Nanobody variants against a Bacteroidota Ryr domain-containing protein

The target is a ryanodine receptor Ryr domain-containing protein from Bacteroidota, possibly represented here by a single domain.

Target sequence: MLNPEETEAQFEQRWWELMNQMRERFGKKPDLNALLLLIGVQELGQGAGPFTKEQKQDLMHIATCRLFSLSGYYEQEFVDEDGWPHYKLIRPVPFSNLKEQERMLKWHMLEYFDAFLREEE

Starting nanobody (VHH): QWQLVESGGGLVQAGGSLRLSCTASGFTFRVYYMGWYRQTAGNEREWVAFITDDGDPYYADSVKGRFTISRDNAKNTVYLQMNSLKPEDTAVYYCAASHGDFFVLGQYWGQGTPVTVSS

A model of the two together, with the target as the first chain:
């Protein structure tokens, strides 16, 4: 369990609140791929696009690496000459099934967005 | 349209070996992590192994030392060599492709190939 003091109900409440904030900000509830793309665009820092299909895939990869770097599973290795961050896998994310994998992704998204959203209280 | 097609499953005696293959089309295979999951009836799909785009393999503890994952980018194919098979390895094996080691967001799953290990 990612946070042993957090109940399932508390986790689901945090997720619902995040999804509600995203709906208010963007007009609809994003799916997980849309959230990954959003995070990748923010981490690249070069504006909203346009991006090619291959660049969007790279942005979602960057987002996944950034999210799991919060727990030490990835580390940024360098930023290339075009400004794109490159990550190295340090150790595999510890999950045994897809349900756990999805929960881990959501938890890291909550931690990622909490840092940005707290400042706007 | 993308496709992942698994093959090589079947019935084998305990202690035996099988080689699974998964051939990909419709996406740029060489830049994806490729992985294998397995599923028994009534349970969630369980991670078995993955191989990075750079060819670095990773394994679940239950198969480490017995299974070997590899890839051939020229053939758009990932392999799972399964040795010293046990009855508990009985499952439907699924090939998957992902942006990293996080396969829940993988847009690409095969239909599965059944493996039965008899005692």
């Amino acid at each position: 369990m990612l946070n042993p003091e957090e109940t399932e109900a508390q986790f689901e409440q945090r997720w619902w609140e995040l999804m509600n904030q995203m709906r208010e900000r963007f007009g609809k509830k994003p799916d997980l791929n849309a959230l990954l793309l959003l995070i990748g665009v923010q981490e690249l820092g070069q504006g909203a696009g346009p991006f090619t299909k291959e660049q969007k895939q790279d942005l979602m990869h960057i987002a996944t690496c950034r999210l799991f770097s919060l727990s030490g599973y990835y580390e940024q290795e360098f930023v290339d000459e075009d400004g794109w961050p490159h990550y190295k896998l340090i150790r595999p994310v510890p999950f045994s099934n897809l349900k756990e994998q999805e929960r881990m992704l959501k938890w890291h998204m909550l931690e990622y967005f909490d840092a940005f959203l707290r400042e706007e209280e | 349209q993308w496709q992942l097609v698994e093959s090589g499953g079947g019935l084998v005696q305990a202690g035996g070996s099988l080689r699974l293959s998964c051939t990909a089309s419709g996406f740029t295979f060489r830049v994806y992590y490729m992985g294998w999951y397995r599923q028994t009836a009534g349970n969630e799909r369980e991670w078995v192994a993955f191989i990075t785009d750079d060819g670095d393999p990773y394994y679940a503890d239950s198969v480490k030392g017995r299974f070997t994952i590899s890839r051939d980018n020229a053939k758009n194919t990932v392999y799972l060599q399964m040795n010293s098979l046990k009855p508990e390895d009985t499952a439907v094996y699924y090939c998957a492709a992902s942006h990293g080691d996080f396969f829940v967001l993988g847009q690409y799953w095969g239909q599965g190939t059944p493996v039965t290990v008899s005692s």

The site has a helical part, including target Q57, D58, H61, T64, F68, L98 and Q101, together with Y74 and L89 on strands and P92, V93 and F95 in a loop. Numbering runs sequentially along each chain and follows no antibody scheme. All structures and outcomes here come from a predictive model, not from measurement, and real binding may differ. Each mutant is built on and compared with the current lead, initially the starting nanobody.

1. H99→N, in the binder's CDR3, makes binding less likely, by the model. The histidine lies against target Q57, M60 and H61, with a backbone hydrogen bond to H61. The smaller asparagine may cover this helix too poorly, but the mutant cannot be placed reliably, so its contacts are unknown.

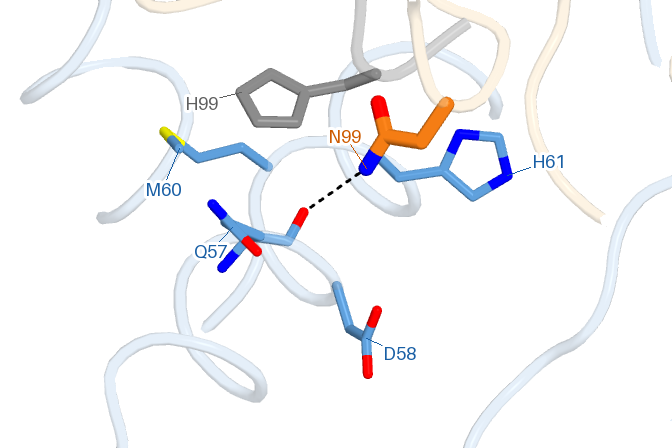
H99→N, with the old side chain in gray, the new one in orange, and target Q57, D58, M60 and H61 in blue. Dashes in these pictures mark polar contacts in a single prediction; some don't hold up in repeat predictions, and the text doesn't count them.

2. L105→K, also in CDR3, lowers the predicted chance of binding. The binder's leucine meets a patch of target leucines: L32, L36 and L105. No dependable arrangement emerges for the lysine mutant, probably because its charge would be costly to bury there.

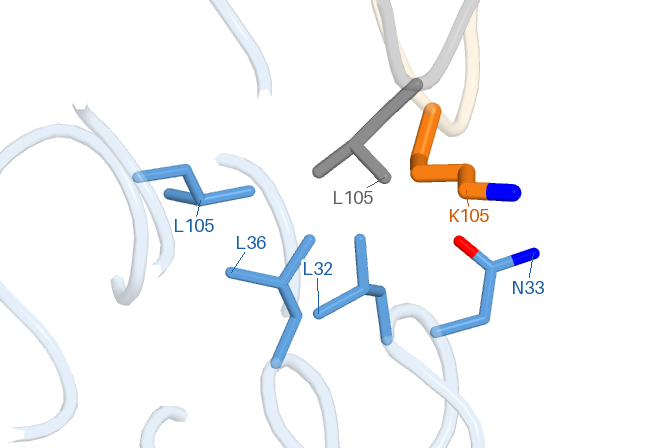
Binder L105→K beside target L32, N33, L36 and L105.

3. With G100→S in CDR3, the model finds the nanobody less likely to bind. Glycine only grazes target H61 and Y74. The serine mutant's placement is uncertain, so the contacts leave this loss unexplained.

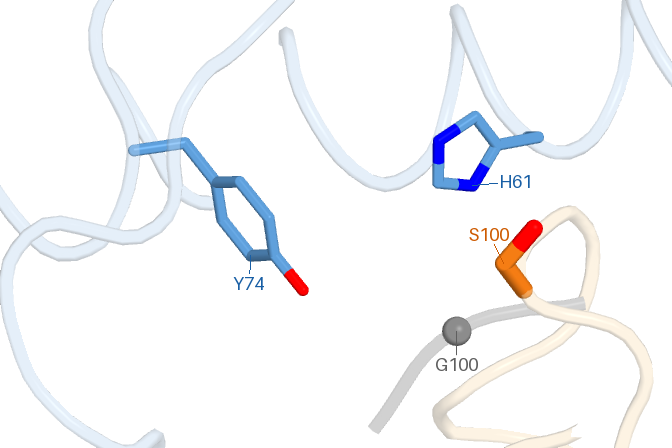
G100→S beside target H61 and Y74.

4. The CDR3 mutant F102→E is predicted to be less likely to bind. Phenylalanine rests against target F68, Q101 and L105, whereas glutamate yields no trustworthy complex. A carboxylate presumably suits these largely nonpolar surroundings poorly.

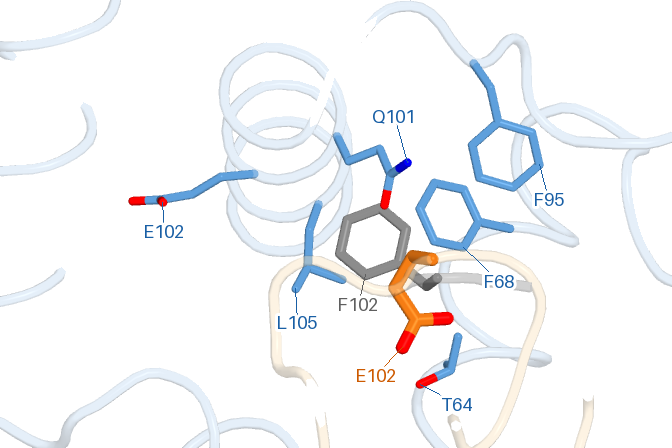
F102→E among target T64, F68, F95, Q101, E102 and L105.

5. H99→R is more likely to bind, by the model, and becomes the current lead. Arginine gives up histidine's packing on target Q57 and M60, keeps the packing and backbone hydrogen bond with H61, and forms a salt bridge with D58. Binder F102 also gains contact with target V93. The likely benefit is a long, positive side chain that can reach the acidic D58.

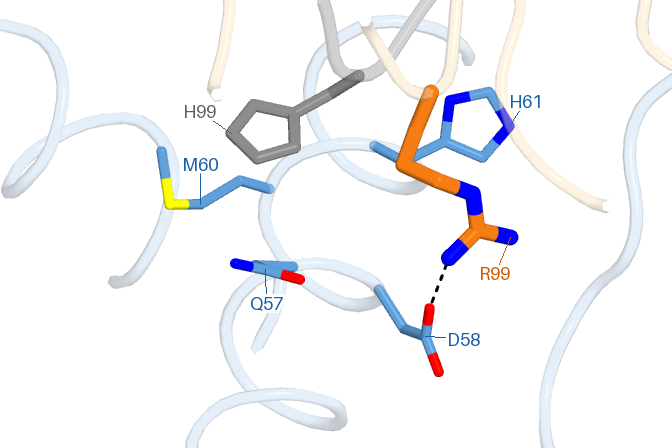
H99→R with target Q57, D58, M60 and H61.

6. G100→T leaves the predicted likelihood of binding about the same. Threonine packs against target T64 and Y74, where glycine made little contact, and binder E44 gains a salt bridge with target K99. Added contacts do not guarantee an advantage, and the lead keeps glycine.

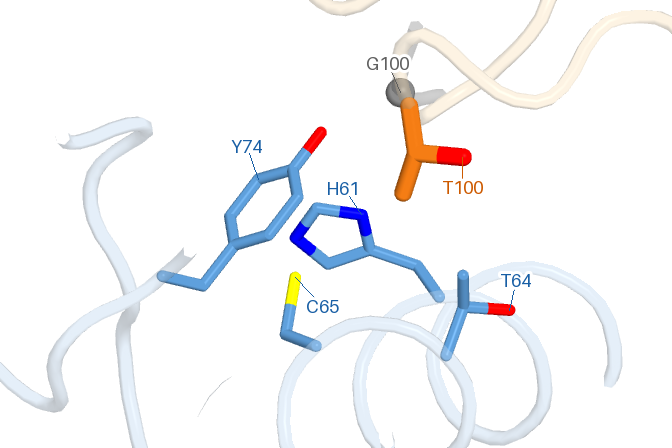
G100→T with target H61, T64, C65 and Y74.

7. Y108→F, at the end of CDR3, makes no clear difference in the model and is not kept. Removing the hydroxyl ends a hydrogen bond to target Q57, and phenylalanine finds no lasting contact. Binder W2 now meets target K53 and Q57, while binder R45 and F102 lose their packing on target L98 and V93, respectively. These changes may cancel.

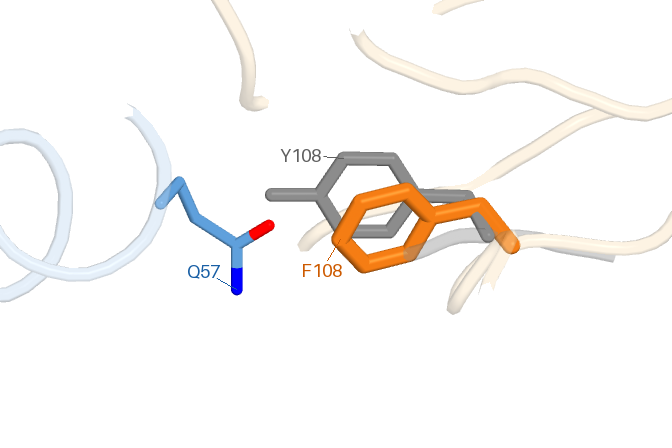
Y108→F near target Q57.

8. In CDR2, T52→V gives a mutant that is less likely to bind, by the model. Threonine and valine are similar in shape, and both merely brush target L89. Binder Y58 loses its packing on that leucine, so the threonine hydroxyl may help indirectly, by positioning nearby binder residues.

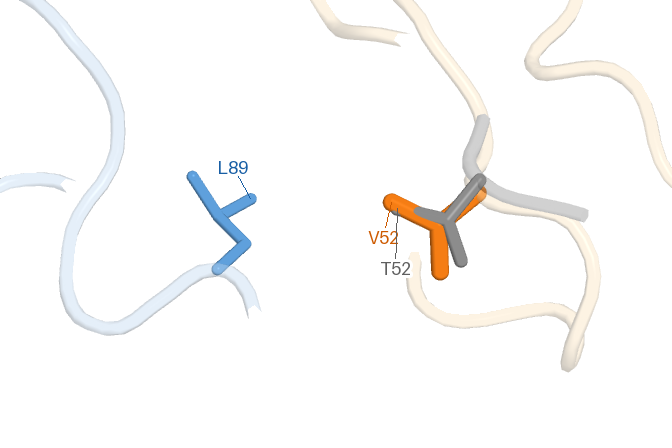
T52→V near target L89.

9. G100→N makes binding far more likely in the model, and this mutant becomes the current lead. Where glycine hardly reached the target, asparagine hydrogen-bonds to H61 and packs against T64 and Y74, although binder R45 loses contact with target L98. Threonine made similar packing contacts without benefit, which suggests that the hydrogen bond accounts for the gain.

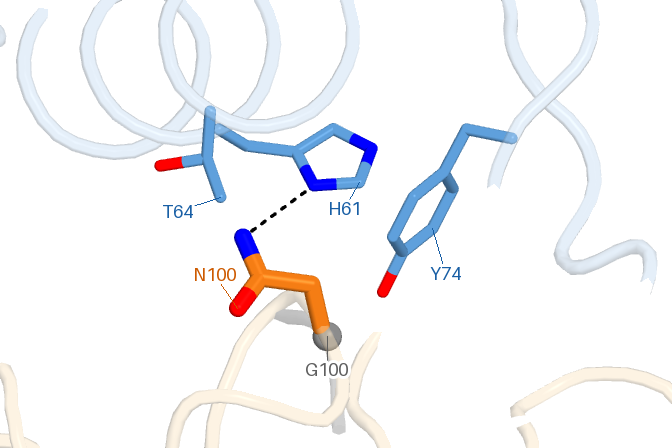
G100→N with target H61, T64 and Y74.

10. D101→W, in CDR3, reduces the computed likelihood of binding. Aspartate hydrogen-bonds to target Y74 and the backbone of V93, and has backbone hydrogen bonds to Y74 and Q101. Tryptophan trades this network for packing on target L89 and P92, while binder Y33, E44 and F50 lose contact with target L89, K99 and P92, respectively. The bulky ring seems to unsettle the interface as well as removing a polar anchor.

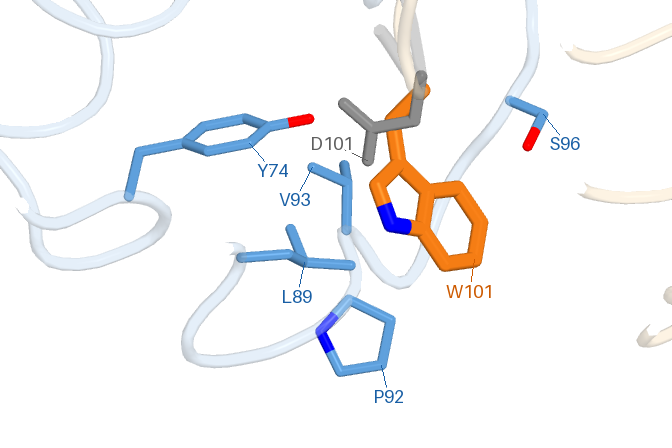
D101→W among target Y74, L89, P92, V93 and S96.

11. By the model, F102→V is more likely to bind, and it is carried forward. Valine retains phenylalanine's packing on target T64, F68 and Q101 but no longer reaches V93 or L105. Binder framework residues E44, R45 and W47 gain contact with target N97, L98 and F95, respectively, while binder T28 loses a hydrogen bond to target E54. A smaller side chain that, unlike glutamate, remains nonpolar may let the framework settle closer.

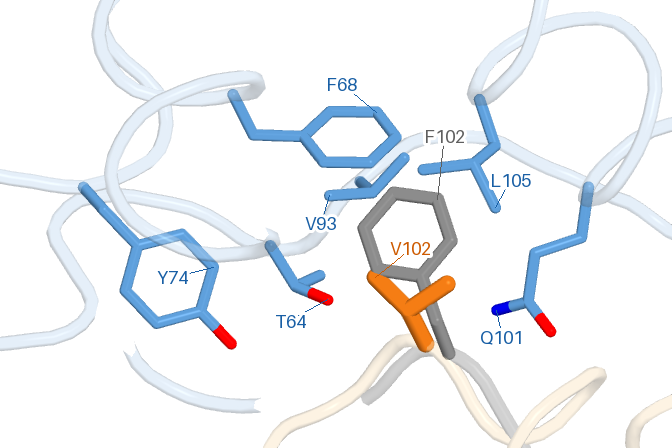
F102→V among target T64, F68, Y74, V93, Q101 and L105.

12. The CDR3 mutant Q107→D is predicted to be about as likely to bind as the current lead. Either side chain lies against target Q57, though in the mutant binder N100 loses its packing on target H61. The position appears to tolerate a shorter, charged residue, and glutamine stays.

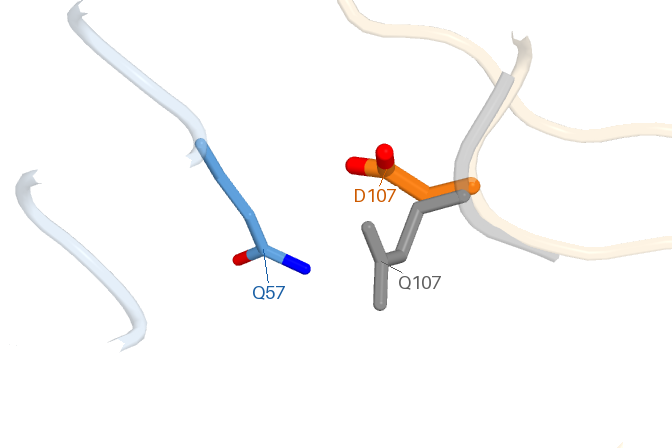
Q107→D beside target Q57.

13. Y33→F, in CDR1, leaves the modelled prospects of binding essentially unchanged and is not adopted. Tyrosine skims target Y74 and L89, while phenylalanine sits more fully against L89. The hydroxyl seems to matter little here.

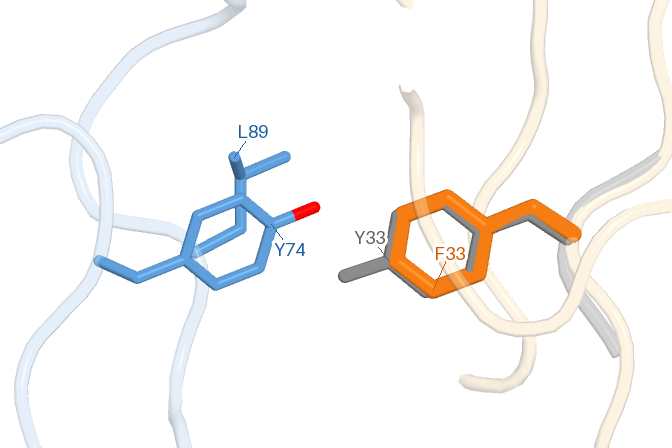
Y33→F near target Y74 and L89.

14. With R99→K, binding is about equally likely, by the model. Lysine preserves the salt bridge to target D58 and the packing on H61, and shows a backbone hydrogen bond to H61. This supports the idea that positive charge and reach are what count. The lead keeps arginine.

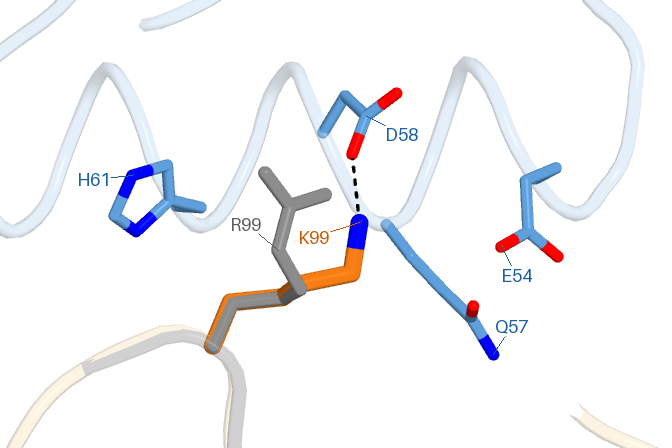
R99→K with target E54, Q57, D58 and H61.

15. R99→Y is far less likely to bind, by the model, and is set aside. Tyrosine packs along target Q57, M60 and H61, with a hydrogen bond to Q57 and a backbone hydrogen bond to H61, but the D58 salt bridge is gone. Binder N100 also loses its hydrogen bond to target H61 and its packing on H61 and Y74. The large drop plausibly reflects damage at both neighbouring positions.

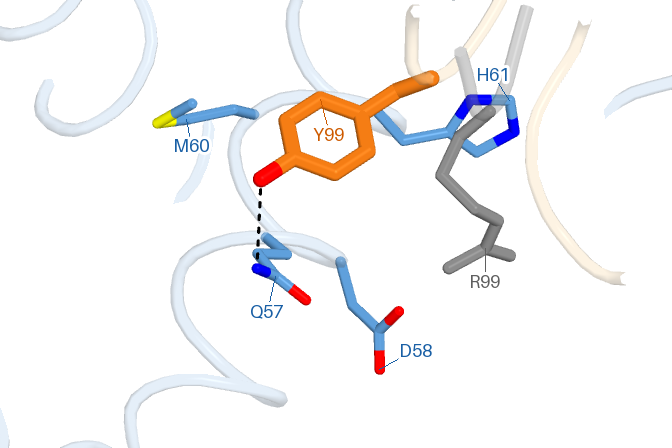
R99→Y with target Q57, D58, M60 and H61.

16. D101→Y sharply lowers the predicted chance of binding, so aspartate stays. Tyrosine extends the packing from target Y74 and V93 to L89, P92 and F95, and binder F50 also gains contact with F95. The backbone hydrogen bond to Y74 and the bond to the V93 backbone survive, but aspartate's other bond to Y74 and its backbone bond to target Q101 do not. As with tryptophan, aromatic surface apparently cannot replace the compact polar network.

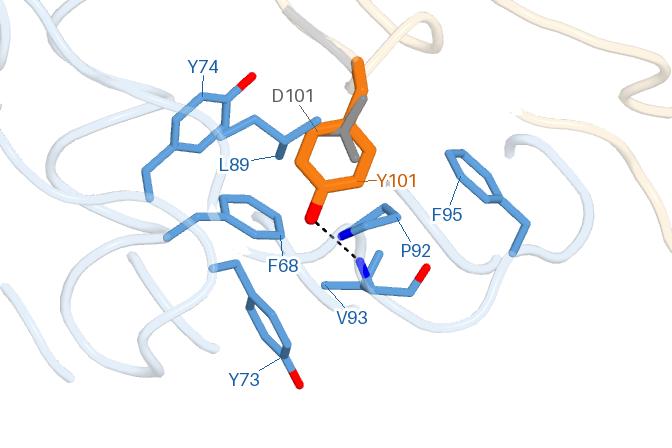
D101→Y among target F68, Y73, Y74, L89, P92, V93 and F95.

The best design of the series combines H99→R, G100→N and F102→V. By the model, it is far more likely to bind than the starting nanobody, and its interface is predicted with confidence.

Final sequence: QWQLVESGGGLVQAGGSLRLSCTASGFTFRVYYMGWYRQTAGNEREWVAFITDDGDPYYADSVKGRFTISRDNAKNTVYLQMNSLKPEDTAVYYCAASRNDVFVLGQYWGQGTPVTVSS

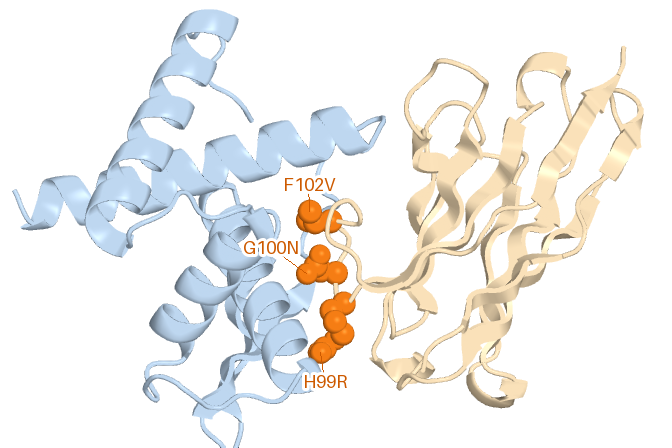
The final complex, with the target in pale blue, the binder in pale orange, and side chains that differ from the start as orange spheres.

The predictions favor a binder anchored by CDR3. Position 99 calls for a long, positive side chain, arginine or lysine, facing target D58. Position 100 does best with asparagine, which hydrogen-bonds to target H61, and position 101 with aspartate, which links target Y74 and the V93 backbone. A small hydrophobic residue suits position 102, against target T64 and F68, and leucine suits position 105, against the target's leucine patch. Other binder contacts, untested by mutation, surround this core: Y37, R45, V104 and W109 on target L98, W47 on F95 and S96, and F50 and Y58 on L89 and P92.

The predictions tolerate the substitutions tried at binder positions 33, 107 and 108. They disfavor asparagine or tyrosine at 99, large aromatics at 101, glutamate at 102, lysine at 105, valine at 52 and, at least alongside binder H99, serine at 100. Overall, they reward well-placed polar partners and a snug nonpolar fit over added bulk.